# Fitting a Nanobody to a NIPSNAP Domain Protein

The target is a NIPSNAP domain-containing protein from a Chloroflexota bacterium, and the binder is a nanobody. Residues are numbered sequentially along each chain as shown.

Target sequence: MAIVHRRTFFGKPGEGDKIIALLKQGEKLFIKFGMKYKARILSDYNSGRTDRIIWEWEVSSLGQLDADMEKAMKDPKAGAEFGAWFGKLTPLITHAEVDNLAVK

Starting nanobody: DVQLVESGGGLVQAGGSLRVSCAASGRDIDSLTMGWFRQAPGKEREFVAAINPFPYLKYYADSVKGRFTISRDSAKNTVYLQMNSLKPEDTAVYYCAATGDLDTSGIGGADYYDYWGQGTQVTVSS

The two are predicted to dock like this:
């Protein structure tokens, strides 16, 4: 069974393209530390939800996601790099939402 | 609406270990910054540790770094605090706290957190 782990970032007005760029950088960063999932970054297409950016990962289970993150964070470089990356992201958004969706 | 229930407190000898747990309900912990605070008698509530929901950054008070580990089990919607090398100074009521705020600049402050558990007593004998 697969789980789609979806994060929706609600960008401040005009920040959508910067958020996309940061998520692309984040994807490379997570792969660098061993988190290689089928993933996609989605933006609004004519629905009026401007600057809303979605990042989805397909994972085998939430347990595996937790384990992979714990393994990555054992490297002190991962904490520093994720922290620096996240610090660039948070000023661009008002909030985020998470959905975990089962693939039937 | 988020409810938090701590468990796993108890009496332990100095140098020992104990794990406390915080079961969350109402919201998925994948959307919450989760924290641990503690309060000794006659003292203010102090920050111990926190973990954000993404990208899983962990924060510790200097007094517990290297001894305490925060972790989580998303399938059980639960956060843990593993406390090793316990000292009598670690004796306190341990509170679980949560917020949906992603800005981590305030993560060490009690006012940052919107939801609180009732606490679990940890007592470290000398």
């Amino acid at each position: 069974m697969a789980i789609v782990h979806r994060r929706t970032f609600f960008g401040k007005p005009g920040e959508g393209d910067k958020i996309i760029a940061l998520l692309k950088q984040g994807e490379k960063l997570f792969i660098k530390f061993g988190m290689k999932y089928k993933a996609r970054i989605l933006s609004d297409y004519n629905s009026g939800r401007t600057d809303r950016i979605i990042w989805e990962w397909e994972v085998s289970s939430l347990g595996q996601l937790d384990a992979d993150m714990e393994k990555a964070m054992k490297d002190p470089k991962a904490g520093a790099e994720f922290g620096a990356w996240f610090g660039k992201l948070t000023p661009l958004i008002t909030h985020a939402e998470v959905d975990n969706l089962a693939v039937k | 609406d988020v409810q938090l229930v701590e468990s796993g407190g108890g009496l332990v000898q100095a140098g020992g270990s104990l794990r406390v747990s915080c079961a969350a309900s109402g919201r998925d912990i994948d959307s919450l910054t989760m924290g641990w605070f503690r309060q000794a008698p006659g003292k203010e509530r102090e920050f111990v540790a926190a973990i954000n929901p993404f990208p899983y950054l962990k924060y510790y008070a200097d007094s517990v770094k290297g001894r305490f580990t925060i972790s989580r089990d998303s399938a059980k919607n639960t956060v843990y605090l593993q406390m090793n090398s316990l000292k009598p100074e670690d004796t306190a009521v341990y509170y679980c706290a949560a917020t949906g705020d992603l800005d981590t600049s305030g993560i060490g402050g009690a006012d940052y957190y919107d939801y609180w558990g009732q606490g679990t007593q940890v007592t470290v004998s000398s």

Every structure and outcome below is computed rather than measured: a model predicts each interface and judges how well it should bind.

## CDR1 and the Tip of CDR2

What happens when aspartate 30 becomes valine, phenylalanine 54 becomes tyrosine and leucine 57 becomes tyrosine, all at once? The combination is predicted to be strongly deleterious, so the starting design remains the incumbent. There, the binder's Asp30 hydrogen-bonds to the target's Asn100, Phe54 sits among Arg7, Phe30 and three tryptophans (Trp55, Trp57, Trp85), and Leu57 rests against Phe82, Gly83 and Phe86. The model cannot place the variant with confidence, so its new contacts are unknown. Valine cannot replace aspartate's hydrogen bond, which may contribute, but the three effects cannot be separated.

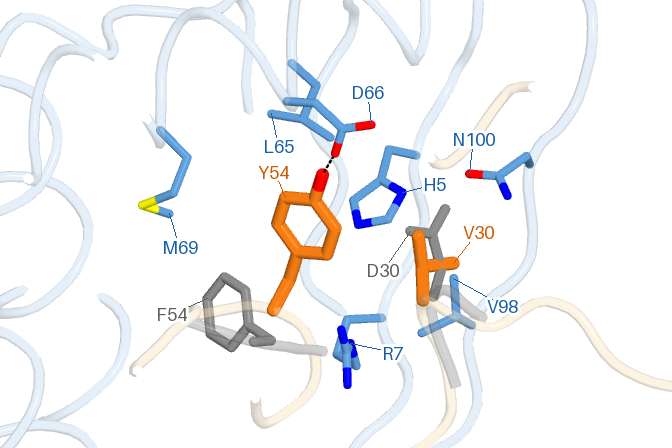
Phenylalanine 54 to tyrosine and aspartate 30 to valine, with the old side chains in gray, the new ones in orange and target residues including His5, Arg7, Met69 and Asn100 in blue. These views use one predicted model apiece and draw its polar contacts as dashes; the description keeps to bonds found in a majority of the models.

Does tyrosine at position 54 fare differently when paired with tyrosine 56 to valine? This pair is predicted to be deleterious, and the incumbent stands. Tyr54 keeps its contact with the target's Arg7 but leaves the tryptophans and Phe30 for Phe86, Ala96 and Val98. Val56 still reaches Met69, as Tyr56 does. Elsewhere, the binder's Leu102 loses Ala96. A plausible reason is that tyrosine's hydroxyl suits this largely greasy surroundings less well than plain phenylalanine, though the round does not isolate it.

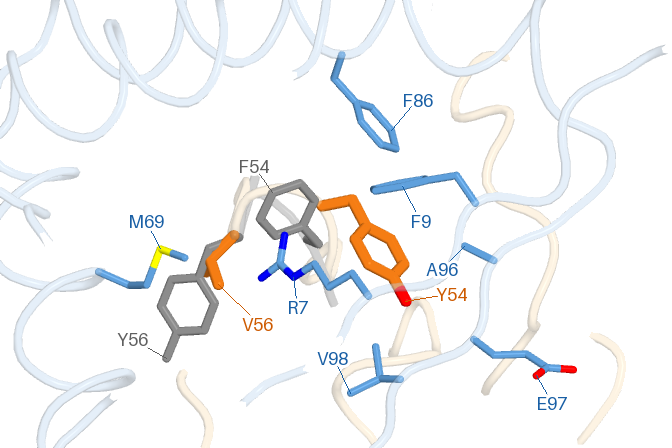
Phenylalanine 54 to tyrosine and tyrosine 56 to valine, near the target's Arg7, Met69, Phe86 and Val98.

## All Three Loops Around the Helix and Strand

Can a round touch all three loops together, with serine 31 to alanine, proline 55 to alanine and glycine 100 to arginine? This trio is predicted to be strongly beneficial and becomes the new incumbent. Ala31 now rests on the target's Glu97 and Val98, where Ser31 only grazed Val98. Ala55 keeps Phe82 and Phe86 but gives up Phe30 and Trp85. Arg100 comes just within reach of His95, where glycine had no steady partner. Phe54 also shifts, gaining Phe86 and Ala96 while losing Phe30 and Trp55. The new contacts in CDR1 and CDR3 may help, but no single substitution can claim the gain.

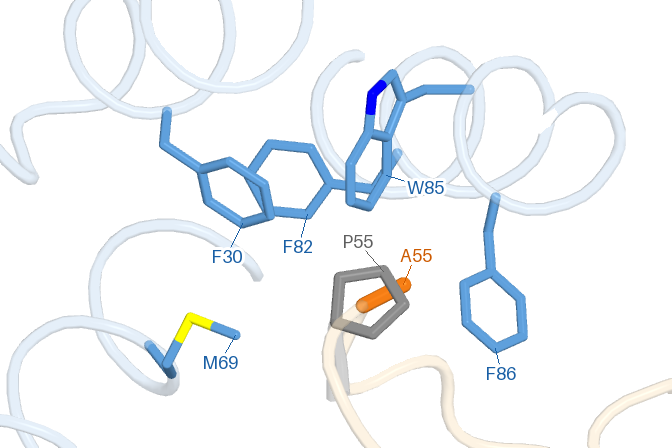
Proline 55 to alanine, beside the target's Phe30, Phe82, Trp85 and Phe86.

What if alanine 31 returns to serine while leucine 102 becomes methionine? Together these are predicted to be deleterious, and the incumbent holds. Ser31 keeps the target's Val98 but loses Glu97. Met102 trades Phe86 and Thr90 for Ala96, and the neighboring Thr104 loses Phe86 as well. Asp30 does regain its hydrogen bond to Asn100, so the polar side improves even as CDR3 lets go of Phe86. That lost nonpolar contact is a likely contributor, with the two substitutions left untangled.

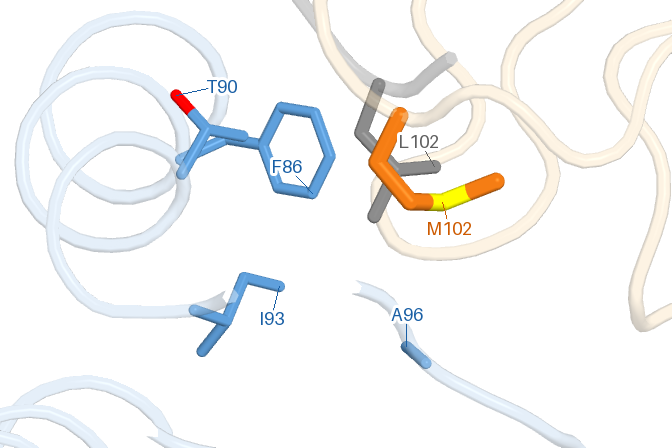
Leucine 102 to methionine, near the target's Phe86, Thr90, Ile93 and Ala96.

Is there room for aromatic rings at both ends, with alanine 31 to tyrosine and threonine 104 to phenylalanine? The prediction is strongly deleterious, and the incumbent is unchanged. In it, Ala31 lies against the target's Glu97 and Val98, and Thr104 against Phe86. No trustworthy placement emerges for the variant, so the contacts cannot show what fails. Both replacements are much bulkier, and crowding is a reasonable guess.

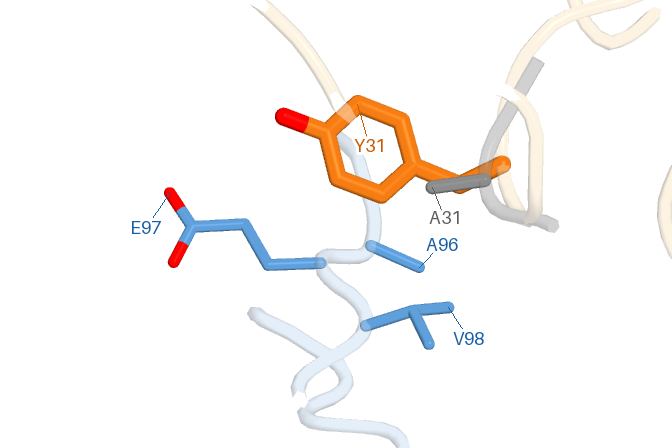
Alanine 31 to tyrosine, near the target's Ala96, Glu97 and Val98.

## The Polar Rim and the Phenylalanine Patch

How much do the polar contacts matter when aspartate 28 becomes isoleucine, alanine 55 becomes proline and lysine 58 becomes alanine? The set is predicted to be deleterious, leaving the incumbent in place. Ile28 keeps the target's Val98 but loses the hydrogen bond to Asn100, and Ala58 loses the salt bridge that Lys58 makes with Glu70. Pro55 touches the same Phe82 and Phe86 as Ala55. The loss of two polar partnerships is the likeliest explanation, although the shares of the three changes remain unknown.

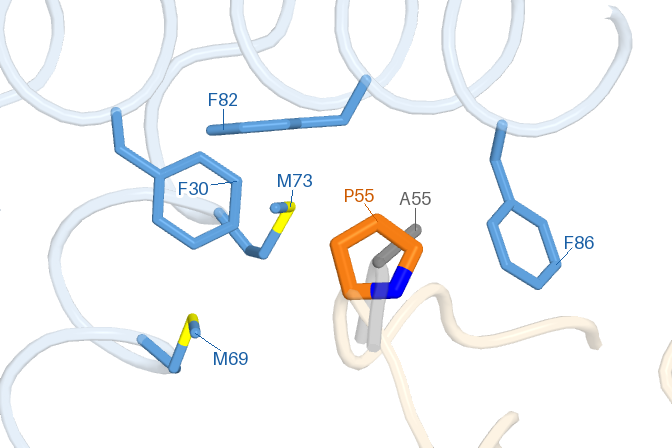
Alanine 55 to proline, among the target's Phe30, Met69, Met73, Phe82 and Phe86.

What do asparagine 52 to aspartate, phenylalanine 54 to valine and arginine 100 to glutamate do in one round? They are predicted to be strongly deleterious, and the incumbent survives. Its Asn52 meets the target's Phe86, its Phe54 spans Arg7, Phe9, Phe86, Ala96 and Val98, and its Arg100 brushes His95. The variant has no reliable predicted placement. Valine is smaller than phenylalanine and probably fills less of that broad contact, while the two added negative charges may also matter; nothing here separates them.

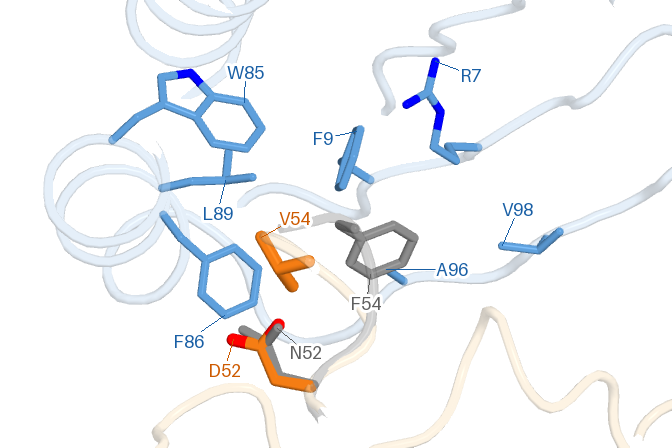
Phenylalanine 54 to valine and asparagine 52 to aspartate, with the variant laid onto the earlier design's pose near the target's Arg7, Phe9, Phe86 and Val98.

Can CDR2 accept a different set of rings: phenylalanine 54 to tyrosine, tyrosine 56 to histidine and leucine 57 to phenylalanine? This round is predicted to be strongly deleterious, so the incumbent stays. Tyr54 loses the target's Ala96 and Val98. His56 retains the hydrogen bond to Glu70, and Phe57 even adds Met73 to its contacts with Gly79, Phe82 and Gly83. But the binder's Arg72 loses its salt bridge with Asp66 and ends up near the like-charged Arg7. That lost charge pairing may help explain the result, which belongs to the whole trio.

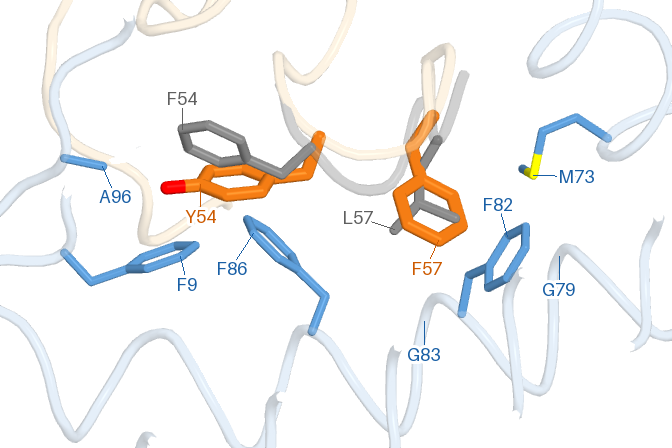
Phenylalanine 54 to tyrosine and leucine 57 to phenylalanine, near the target's Phe9, Met73, Phe82 and Phe86.

Would a longer side chain do better at position 55, with alanine 55 to leucine on its own? It is predicted to be deleterious, and the incumbent remains. Leu55 reaches more of the target, adding Phe30 and Trp85 to Phe82 and Phe86. Its neighbors pay: Phe54 loses Val98, Tyr56 its hydrogen bond to Glu70, and Arg72 its salt bridge with Asp66. The extra bulk probably costs more around it than it gains.

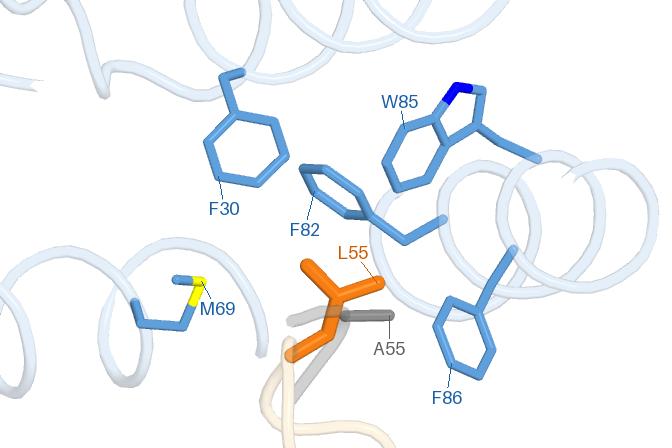
Alanine 55 to leucine, beside the target's Phe30, Phe82, Trp85 and Phe86.

## CDR1 Beside the Base of CDR2

What follows from aspartate 30 to serine, alanine 31 to leucine and phenylalanine 54 to glycine? Again the prediction is strongly deleterious, with no change of incumbent. Leu31 adds the target's Ala96 to Glu97 and Val98, but Ser30 only grazes His5, Arg7 and Val98, and Gly54 is left with faint contact to Arg7 and Phe86. Glycine has no side chain to fill the space phenylalanine occupied, a likely contributor to the large loss, though not one this round isolates.

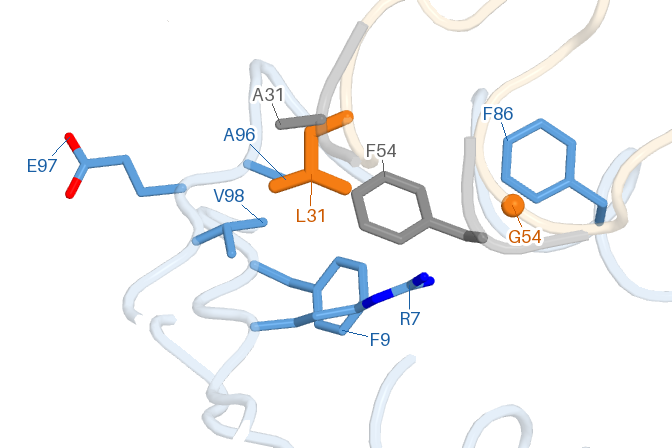
Phenylalanine 54 to glycine and alanine 31 to leucine, near the target's Arg7, Phe86, Glu97 and Val98.

Does asparagine 52 to threonine, made alone, change anything? It is predicted to be beneficial, and the threonine version becomes the incumbent. Yet Thr52 lies against the target's Phe86 just as Asn52 does, and the only listed difference is that Leu57 loses Gly79. The contacts do not account for the gain.

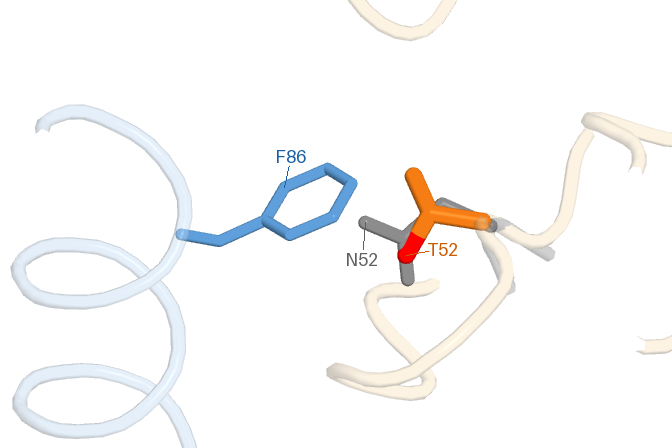
Asparagine 52 to threonine, beside the target's Phe86.

## Lys58 and the CDR3 Arginine

Can the charged edge be redrawn with lysine 58 to arginine and arginine 100 to tyrosine? The pair is predicted to be deleterious, and the incumbent keeps its place. Arg58 preserves the salt bridge with the target's Glu70, as its matching positive charge would suggest. Tyr100, however, loses both the hydrogen bond and the packing that Arg100 has with His95. That loss is the more visible suspect, but the two substitutions are not tested apart.

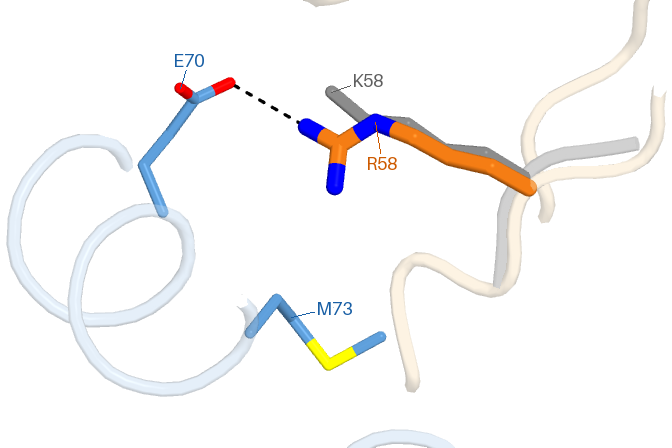
Lysine 58 to arginine, near the target's Glu70 and Met73.

## The Hydrophobic Center of CDR2

What does a polar side chain do at position 57, with leucine 57 to asparagine as the only substitution? It is predicted to be strongly deleterious, so the incumbent stands. Asn57 hydrogen-bonds to the backbone of the target's Gly79 and Gly83, but the packing of Leu57 on Phe82, Gly83 and Phe86 is gone. Polar asparagine is probably a poor match for the phenylalanines, and the new hydrogen bonds do not make up for it.

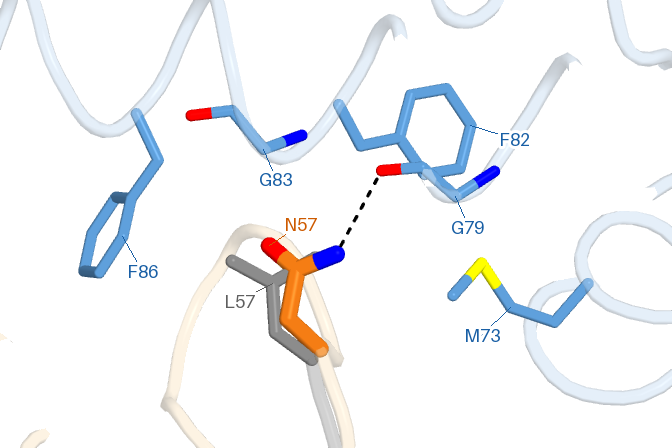
Leucine 57 to asparagine, near the target's Gly79, Phe82, Gly83 and Phe86.

What if phenylalanine 54 becomes leucine while alanine 55 becomes proline? This pair is predicted to be beneficial and is carried forward as the new incumbent. Leu54 settles against the target's Arg7, Trp57, Leu65 and Met69, while Pro55 touches Phe30, Met69, Met73, Phe82 and Phe86, more than Ala55 does. Asp30 gains a hydrogen bond to His5 and is no longer close to the like-charged Asp66. Two nonpolar side chains on a greasy surface make a sensible match, but the credit is shared.

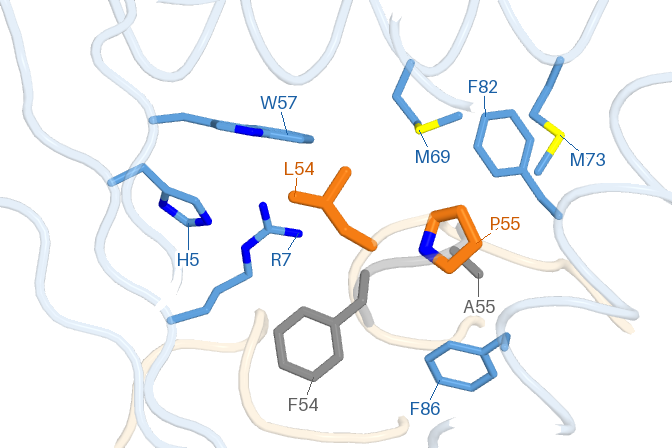
Phenylalanine 54 to leucine and alanine 55 to proline, among the target's His5, Arg7, Trp57, Met69 and Phe86.

## The CDR3 Tip and Its CDR2 Neighbors

Does position 100 need its positive charge, or will arginine 100 to glutamine serve? The swap is predicted to be neutral, and the incumbent is retained. Gln100 still rests on the target's His95 but without the hydrogen bond. Arg27 gains a hydrogen bond to the backbone of Ala96, while Arg72 loses its salt bridge with Asp66. These gains and losses may roughly cancel.

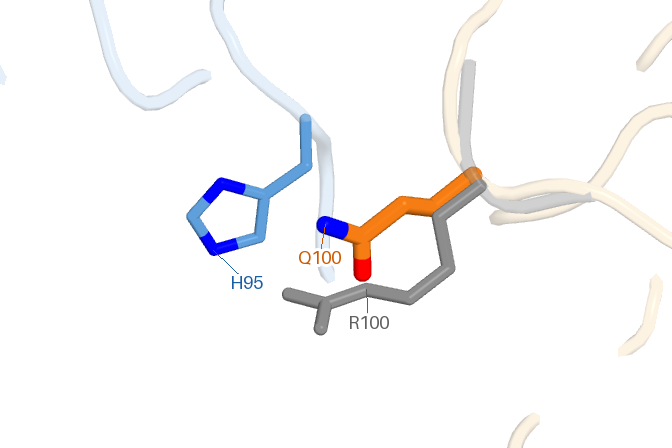
Arginine 100 to glutamine, beside the target's His95.

How do threonine 52 to isoleucine and leucine 54 to methionine behave together? They are predicted to be strongly deleterious, and the incumbent is kept. Ile52 stays on the target's Phe86. Met54 keeps Arg7 and Trp57 but swaps Leu65 and Met69 for Phe30, Trp55 and Trp85. Nearby, Leu57 loses Gly83 and Phe86, and Pro55 loses Met69. This disturbed packing may contribute, but the contacts do not fully explain so large a drop.

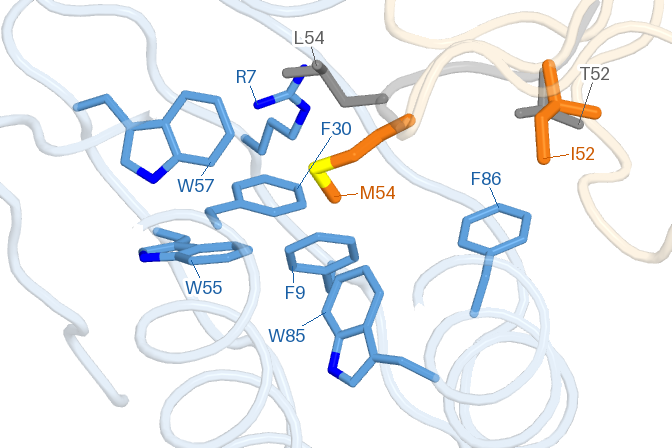
Leucine 54 to methionine and threonine 52 to isoleucine, near the target's Arg7, Phe30, Trp57, Trp85 and Phe86.

## The Assembled Interface

The overall best is the design with Leu54 and Pro55, predicted to be far better than the start. It differs from the starting nanobody at four positions: Ala31, Thr52, Leu54 and Arg100. Position 55 has returned to its original proline.

Best nanobody: DVQLVESGGGLVQAGGSLRVSCAASGRDIDALTMGWFRQAPGKEREFVAAITPLPYLKYYADSVKGRFTISRDSAKNTVYLQMNSLKPEDTAVYYCAATRDLDTSGIGGADYYDYWGQGTQVTVSS

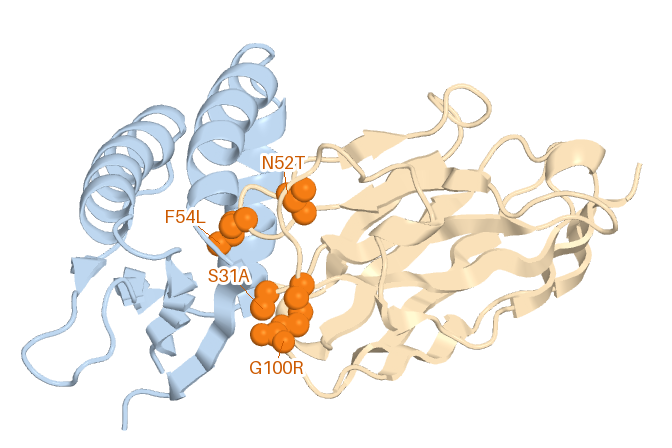
The whole final complex, with the target in pale blue, the binder in pale orange and the side chains that differ from the start as orange spheres.

## What This Target Wants from a Binder

The predictions favor a nonpolar CDR2 center over the target's Phe82, Phe86 and Met69. Leucine at position 57 has the clearest support, since asparagine alone is strongly deleterious there; tyrosine and phenylalanine also appear only in losing combinations. Position 55 favors something compact, proline or alanine, over leucine. At position 54, leucine works alongside Pro55, while tyrosine, valine, glycine and methionine all fall in losing rounds with other changes. Being nonpolar is therefore not enough, and the exact fit seems to matter. Threonine is favored at position 52, for reasons the contacts do not reveal.

Around that center, the predictions favor keeping polar and charged partners: Asp28 with Asn100, Asp30 with His5, Lys58 with Glu70, and Arg72 with Asp66. Replacements at 28, 30 and 58 were tried only in company, so their individual worth is uncertain. Arginine at 58 keeps the salt bridge, but its own effect is unresolved.

At the edges, small alanine at position 31 is the safer choice, with tyrosine and leucine seen only in strongly deleterious combinations. Position 100 accepts arginine or glutamine beside His95, while glutamate and tyrosine appear only in losing ones. Leu102 and Thr104 are best left alone until their replacements are tested singly. Above all, the predictions advise against polar groups facing the phenylalanines, and against added bulk that unsettles its neighbors.